Student: The target is a DUF6809 family protein from Lachnospiraceae, possibly just one domain of it. Its site is mostly helical, with some loop residues, and mixes hydrophobic and charged side chains.

The target sequence is: MSQILKDLYYGNISPCEKSFDRNSEYGKELKTVSETEEKLLSLLNDAEKELLQTFSDAHGNMSRIAISDGFVDGFCLGMQIAIDVMEKNH

The starting minibinder is: SLEERRRRRERNAIEEVERTFSYLEDYLRKNLPPDVAEKAIRILRREKRKVIKAIRRARGNQYEILYILKNAASFSFFFILLLILLSS

This is the structural model for those sequences.
Amino acid sequence: MSQILKDLYYGNISPCEKSFDRNSEYGKELKTVSETEEKLLSLLNDAEKELLQTFSDAHGNMSRIAISDGFVDGFCLGMQIAIDVMEKNH
Amino acid sequence: SLEERRRRRERNAIEEVERTFSYLEDYLRKNLPPDVAEKAIRILRREKRKVIKAIRRARGNQYEILYILKNAASFSFFFILLLILLSS
């Protein structure tokens, strides 16, 4: 068994958890989005603030659902392919 | 309030992770031999706990949570498949 497989099995690598780098390209865009949204909330009246918050929440929910759907679909398809490959190579 | 929205985002994300990983565990049990499935599920559950912990550290920041979910979806899939292929 290779060292990388041992590391995965014993938890020395964490495929699902990646450190978030605030200095990365993504981190810089996150900062811009966060600061801009905060400024809009401070400038808007209650009705406009509610619209912004509803838009932001709906957009975030759409993204979360798309990620979950893609995760399940990709996982299941990848497993079907892996099983098929293993059957051909036995 | 903003705090209520942050708590809701965190709760929704954790509930989605729990639901998604439970579906994947069931899929593994149905489609793999029991000994292989249990090895894969042990790894999957360990990674799930780390993802949930990361979501809590994001403190309801929507874009940090989405980044965490995207990375979990992209990386765990490949490593779990590799383990299953090599353990058979």
């Amino acid at each position: 068994m290779s060292q990388i497989l041992k590391d995965l099995y014993y938890g020395n690598i964490s495929p699902c958890e990646k450190s978030f780098d605030r200095n990365s390209e993504y981190g810089k865009e996150l900062k811009t989005v966060s600061e801009t949204e905060e400024k809009l909330l401070s400038l808007l009246n209650d009705a406009e603030k509610e619209l912004l918050q509803t838009f932001s929440d709906a957009h975030g929910n759409m993204s979360r659902i798309a990620i979950s759907d893609g995760f399940v679909d990709g996982f299941c398809l990848g497993m079907q392919i892996a099983i098929d490959v293993m059957e051909k190579n036995h | 309030s903003l705090e209520e929205r942050r708590r809701r985002r965190e709760r929704n994300a954790i509930e989605e992770v729990e639901r998604t990983f439970s579906y994947l565990e069931d899929y593994l049990r149905k489609n793999l031999p029991p000994d292989v499935a249990e090895k894969a599920i042990r790894i999957l559950r360990r990674e799930k706990r780390k993802v949930i912990k990361a979501i809590r550290r994001a403190r309801g920041n929507q874009y940090e949570i989405l980044y965490i979910l995207k990375n979990a979806a992209s990386f765990s899939f490949f490593f779990i498949l590799l383990l299953i292929l090599l353990s058979s």

Tutor: The binder lays three helices against that site. All structures and outcomes here are computed predictions, not laboratory measurements. Each step is compared with the baseline, meaning the best design so far.

Student: Would I80->P, in helix 3, be a gain or a loss for binding?

Tutor: A large predicted gain, and it becomes the baseline. Isoleucine rests on target F75, whereas proline sits against target G78 and M79. Proline usually strains a helix, but here its compact ring may fit the surface beside glycine, which has no side chain.

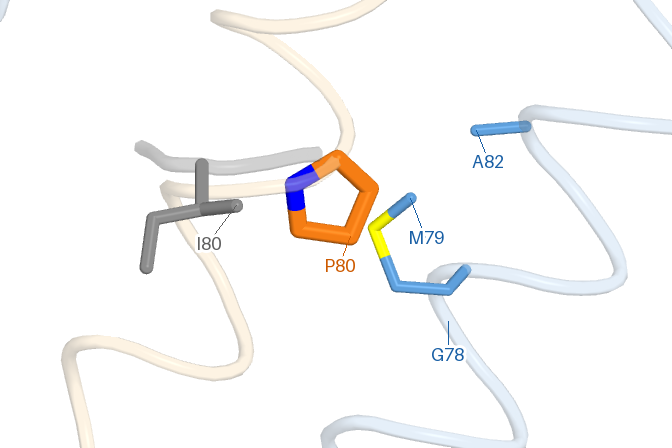
I80->P near target G78, M79 and A82, with the old binder laid onto the new pose, the old side chain gray, the new one orange and target residues blue. Throughout, dashed lines are the polar contacts of just the one model drawn; some don't hold up in repeat predictions, and the text doesn't count them.

Student: Does P80->W weaken or strengthen binding?

Tutor: It greatly weakens predicted binding, so proline stays. Tryptophan touches target G78 but loses M79, and binder L32 and L83 lose hydrophobic contacts too. Its bulk may hold the helices apart.

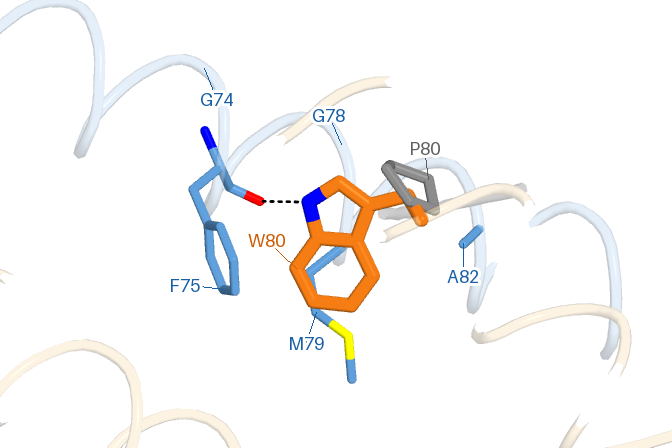
P80->W with target G74, F75, G78, M79 and A82.

Student: Tell me if Q62->K, in helix 3, compromises binding.

Tutor: No, modelled binding is intact. Lysine keeps glutamine's hydrogen bonds to target S56 and adds contact with G60. Both side chains can donate hydrogen bonds, which may make them interchangeable here. The baseline keeps glutamine.

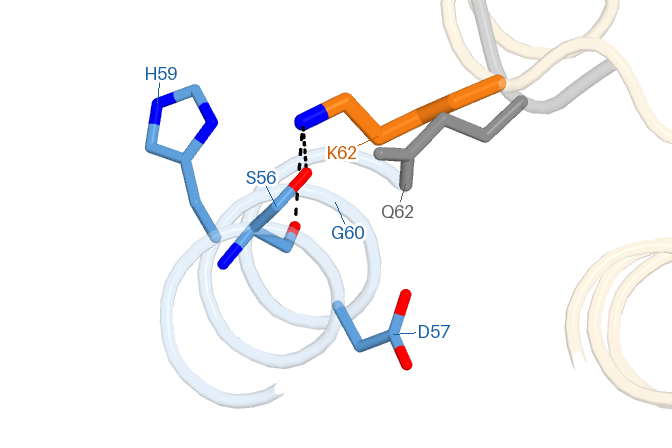
Q62->K with target S56, D57, H59 and G60.

Student: Weaker or stronger: the binder with P80->R?

Tutor: Much weaker in the prediction, so it is dropped. Arginine also keeps target G78 and loses M79. A long, charged side chain probably suits this close, nonpolar surface poorly.

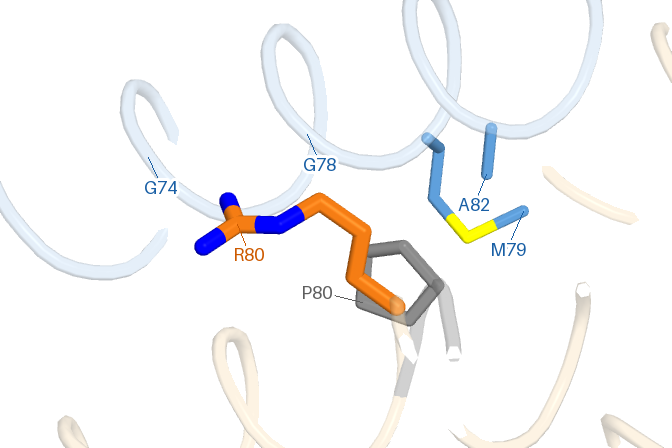
P80->R with target G74, G78, M79 and A82.

Student: Is binding increased, decreased or unchanged by E16->S/L82->F?

Tutor: Essentially unchanged, as computed, and neither is kept. In helix 1, serine still touches target R64 but gives up the salt bridge to it and the contact with S68. In helix 3, phenylalanine retains target L8 but loses Y9. A new salt bridge from binder R57 to target E17 may compensate.

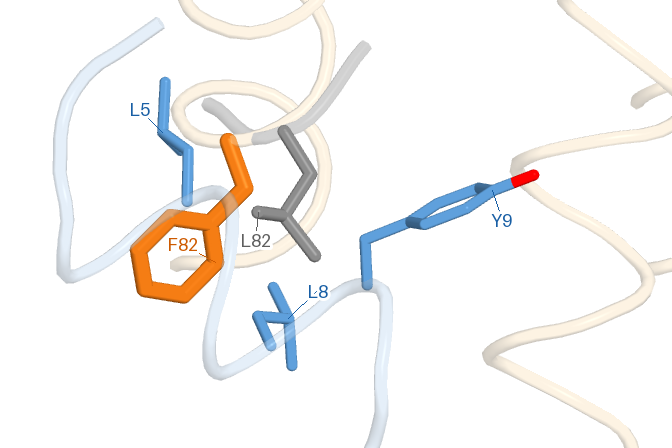
L82->F with target L5, L8 and Y9.

Student: If L85->D were the only difference from the baseline, would binding remain the same?

Tutor: Yes, it is expected to stay about the same, and leucine remains. Near the end of helix 3, leucine touches target M1, while aspartate touches both M1 and L5. Tolerance of a charge suggests a partly exposed position.

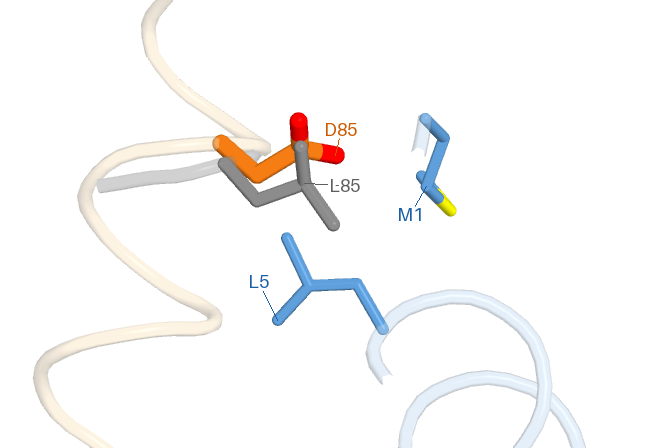
L85->D with target M1 and L5.

Student: Would I68->K, in helix 3, be a gain or a loss?

Tutor: Neither, by prediction, so it isn't adopted. Isoleucine only grazes target C16, while lysine hydrogen-bonds to target S19 and the K18 backbone. Such bonds to a loop may do little more than replace bonds to water.

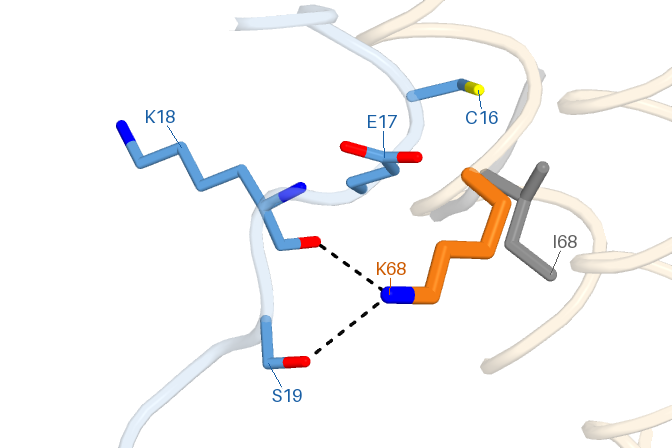
I68->K with target C16, E17, K18 and S19.

Student: Does P80->F/L82->A weaken or strengthen binding?

Tutor: It sharply weakens modelled binding, and both are discarded. Phenylalanine keeps target G78 without M79, and alanine gives up leucine's packing against target L8 and Y9. The result resembles the other bulky replacements for proline, but either change could contribute.

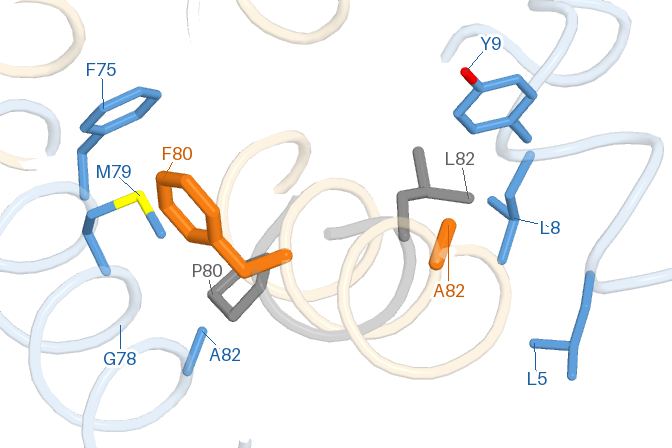
P80->F/L82->A with target L5, L8, Y9, G78 and M79.

Student: Tell me if R46->Q, in helix 2, compromises binding.

Tutor: No, predicted binding holds, though arginine stays. Glutamine keeps the hydrogen bond to the target's Y9 backbone, losing the one to L8 and the contacts with Y10 and G11. Binder E47 picks up target P15 and C16, perhaps offsetting that.

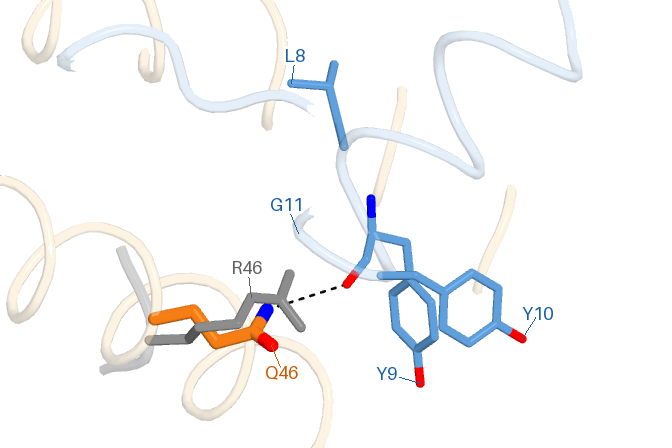
R46->Q with target L8, Y9, Y10 and G11.

Student: Weaker or stronger: the binder with I43->V/L44->Y, both in helix 2?

Tutor: Far weaker, as modelled, so the baseline stands. Binder position 43 still meets target Y9, and 44 still meets target F75, so those contacts don't explain it. Helix 1 contacts shift, possibly because tyrosine crowds them, but the two changes can't be separated.

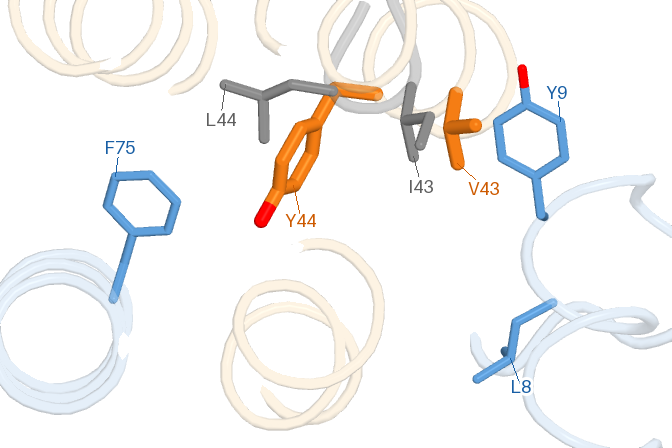
I43->V/L44->Y with target L8, Y9 and F75.

Student: Classify binding with N12->Q/E47->I as increased, decreased or unchanged.

Tutor: Decreased in the prediction, and neither carries forward. Position 12, in helix 1, only skims the target either way. In helix 2, isoleucine loses glutamate's hydrogen bond to target S14 and finds no stable partner. That is a plausible cause, though it isn't isolated.

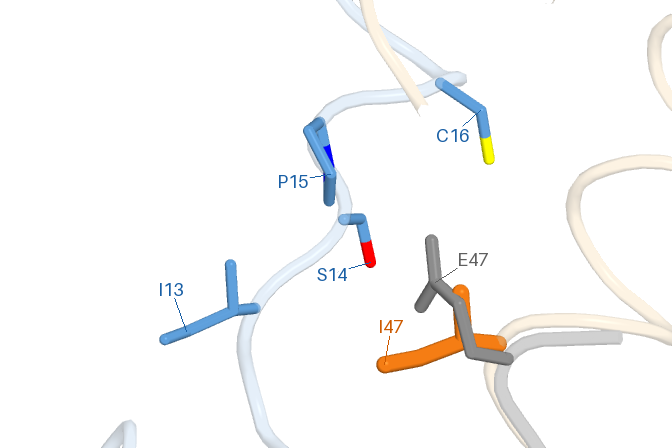
E47->I with target I13, S14, P15 and C16.

Student: If L83->V were the only difference, would binding remain the same?

Tutor: No, it is predicted to increase, making this the baseline. Leucine, in helix 3, touches target M79 and M86, while valine touches just M79. The contacts don't readily explain the gain, though binder R19 no longer lies near target R64, which may ease repulsion.

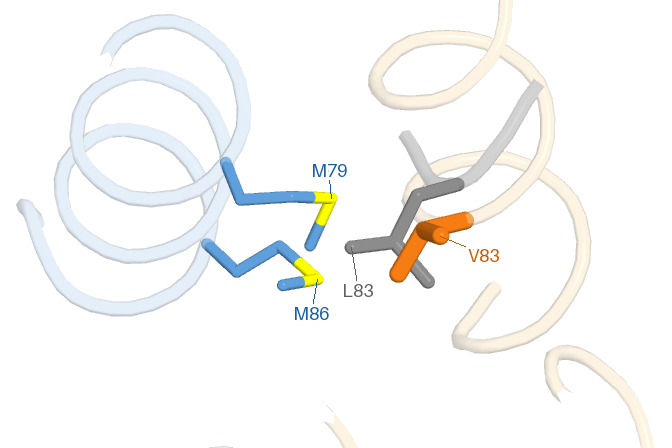
L83->V with target M79 and M86.

Student: Would K50->R, in helix 2, be a gain or a loss?

Tutor: Neither, as computed, so lysine stays. Arginine preserves the hydrogen bond to the target's G11 backbone and lies against G11 and S14 instead of E17. Either long, positive side chain seems to serve this loop.

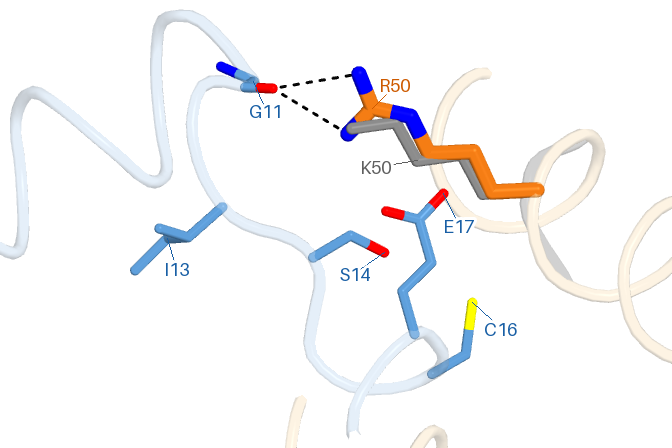
K50->R with target G11, I13, S14, C16 and E17.

Student: Does L28->F/A72->D weaken or strengthen binding?

Tutor: It weakens predicted binding, and the pair is dropped. In helix 1, phenylalanine keeps target F75 and M79, but neighbors lose contacts with target F71 and V72. In helix 3, aspartate presses on target C16, which alanine only brushes. Crowding or a partly buried charge could be responsible.

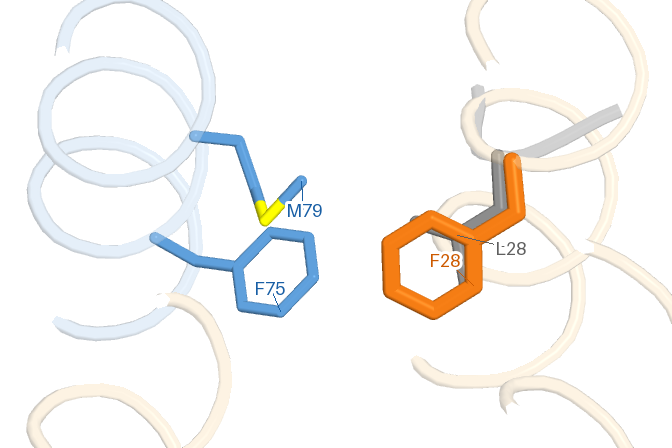
L28->F with target F75 and M79.

Student: Tell me if S76->G, in helix 3, compromises binding.

Tutor: Yes, modelled binding suffers, so serine remains. Serine nestles against target F71 and F75, which glycine hardly reaches. Removing the side chain probably leaves a gap and may loosen the helix.

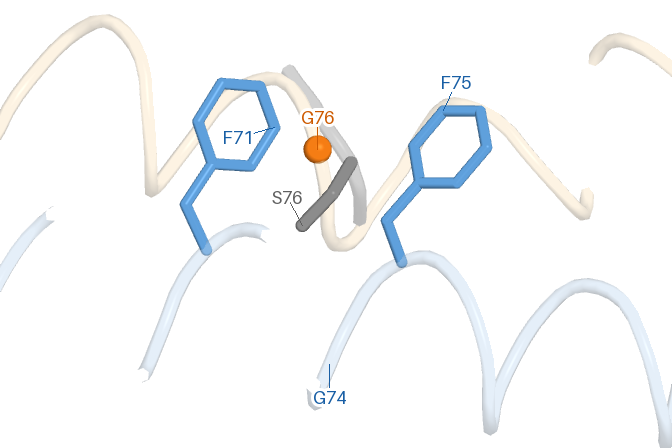
S76->G with target F71, G74 and F75.

Student: Weaker or stronger: the binder with R9->Y, in helix 1?

Tutor: Neither, by prediction, and the baseline holds. A salt bridge to target D57 gives way to packing and a backbone hydrogen bond at target G60. The exchange appears roughly even.

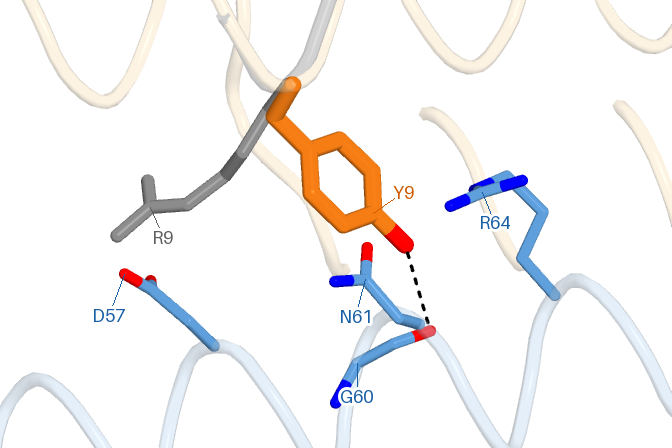
R9->Y with target D57, G60, N61 and R64.

Student: Is binding increased, decreased or unchanged by Q62->K/L86->I, both in helix 3?

Tutor: Increased, as predicted, and both join the baseline. Lysine keeps the bonds to target S56, adds one to H59 and touches G60. Isoleucine meets target Y9, as leucine does. Lysine alone is neutral on an earlier baseline, so the gain may come from isoleucine or from the combination.

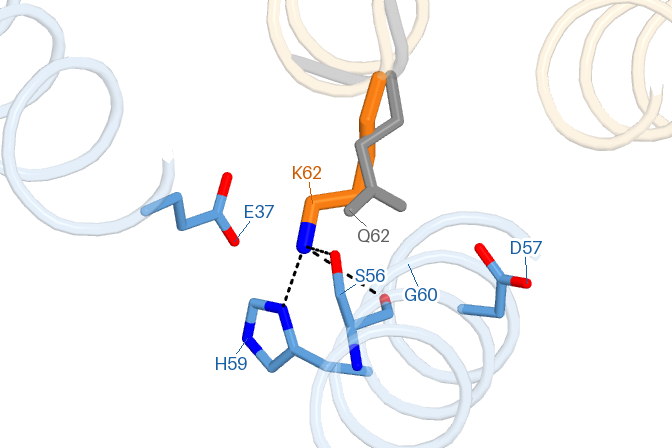
Q62->K with target E37, S56, D57, H59 and G60.

Student: If L32->N/S76->M were the only difference, would binding remain the same?

Tutor: No, it is expected to fall steeply, so neither is kept. In the loop after helix 1, asparagine gives up leucine's packing against target M79 and I83. Methionine retains target F71 but loses F75. Lost hydrophobic cover and excess bulk are both plausible causes.

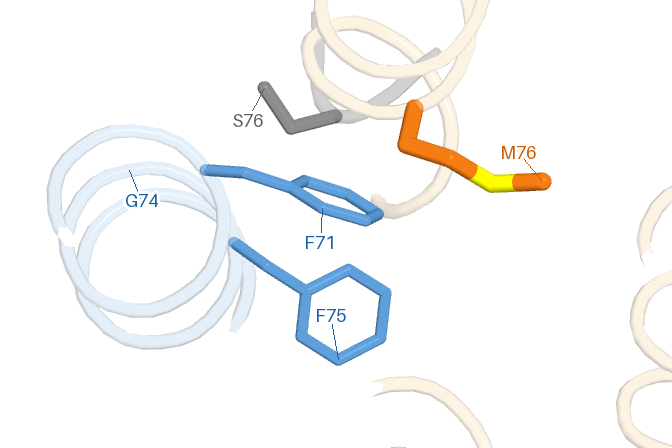
S76->M with target F71, G74 and F75.

Student: Which design is best overall?

Tutor: The one carrying Q62->K/I80->P/L83->V/L86->I. It is predicted to bind far better than the start, with a confidently modelled interface.

Its sequence is: SLEERRRRRERNAIEEVERTFSYLEDYLRKNLPPDVAEKAIRILRREKRKVIKAIRRARGNKYEILYILKNAASFSFFFPLLVILISS

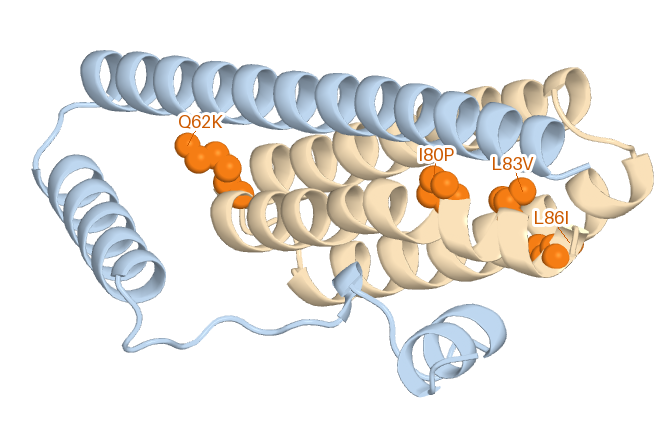
The whole final complex, with the target pale blue, the binder pale orange and side chains that differ from the start as orange spheres.

Student: What does this target want from a binder?

Tutor: The predictions favor close, largely hydrophobic packing along the target helix bearing F71, F75, G78, M79 and I83. Binder F21, L24, Y27, L28, L32, L44 and F79 cover it. Compact residues do best at nearby binder positions: proline at 80 above all, valine at 83, and serine rather than glycine at 76.

Around that core, binder I43, L82 and I86 give target Y9 nonpolar partners, while binder E47, K50 and K62 hydrogen-bond to target S14, G11 and S56, respectively. Swapping or adding polar contacts alone brings little predicted benefit.

The predictions argue most clearly against large side chains at binder position 80. Less certainly, because the evidence comes from paired changes, they disfavor aromatics at 28 and 44, a polar residue at 32, a hydrophobic one at 47, a negative charge at 72 and a long side chain at 76.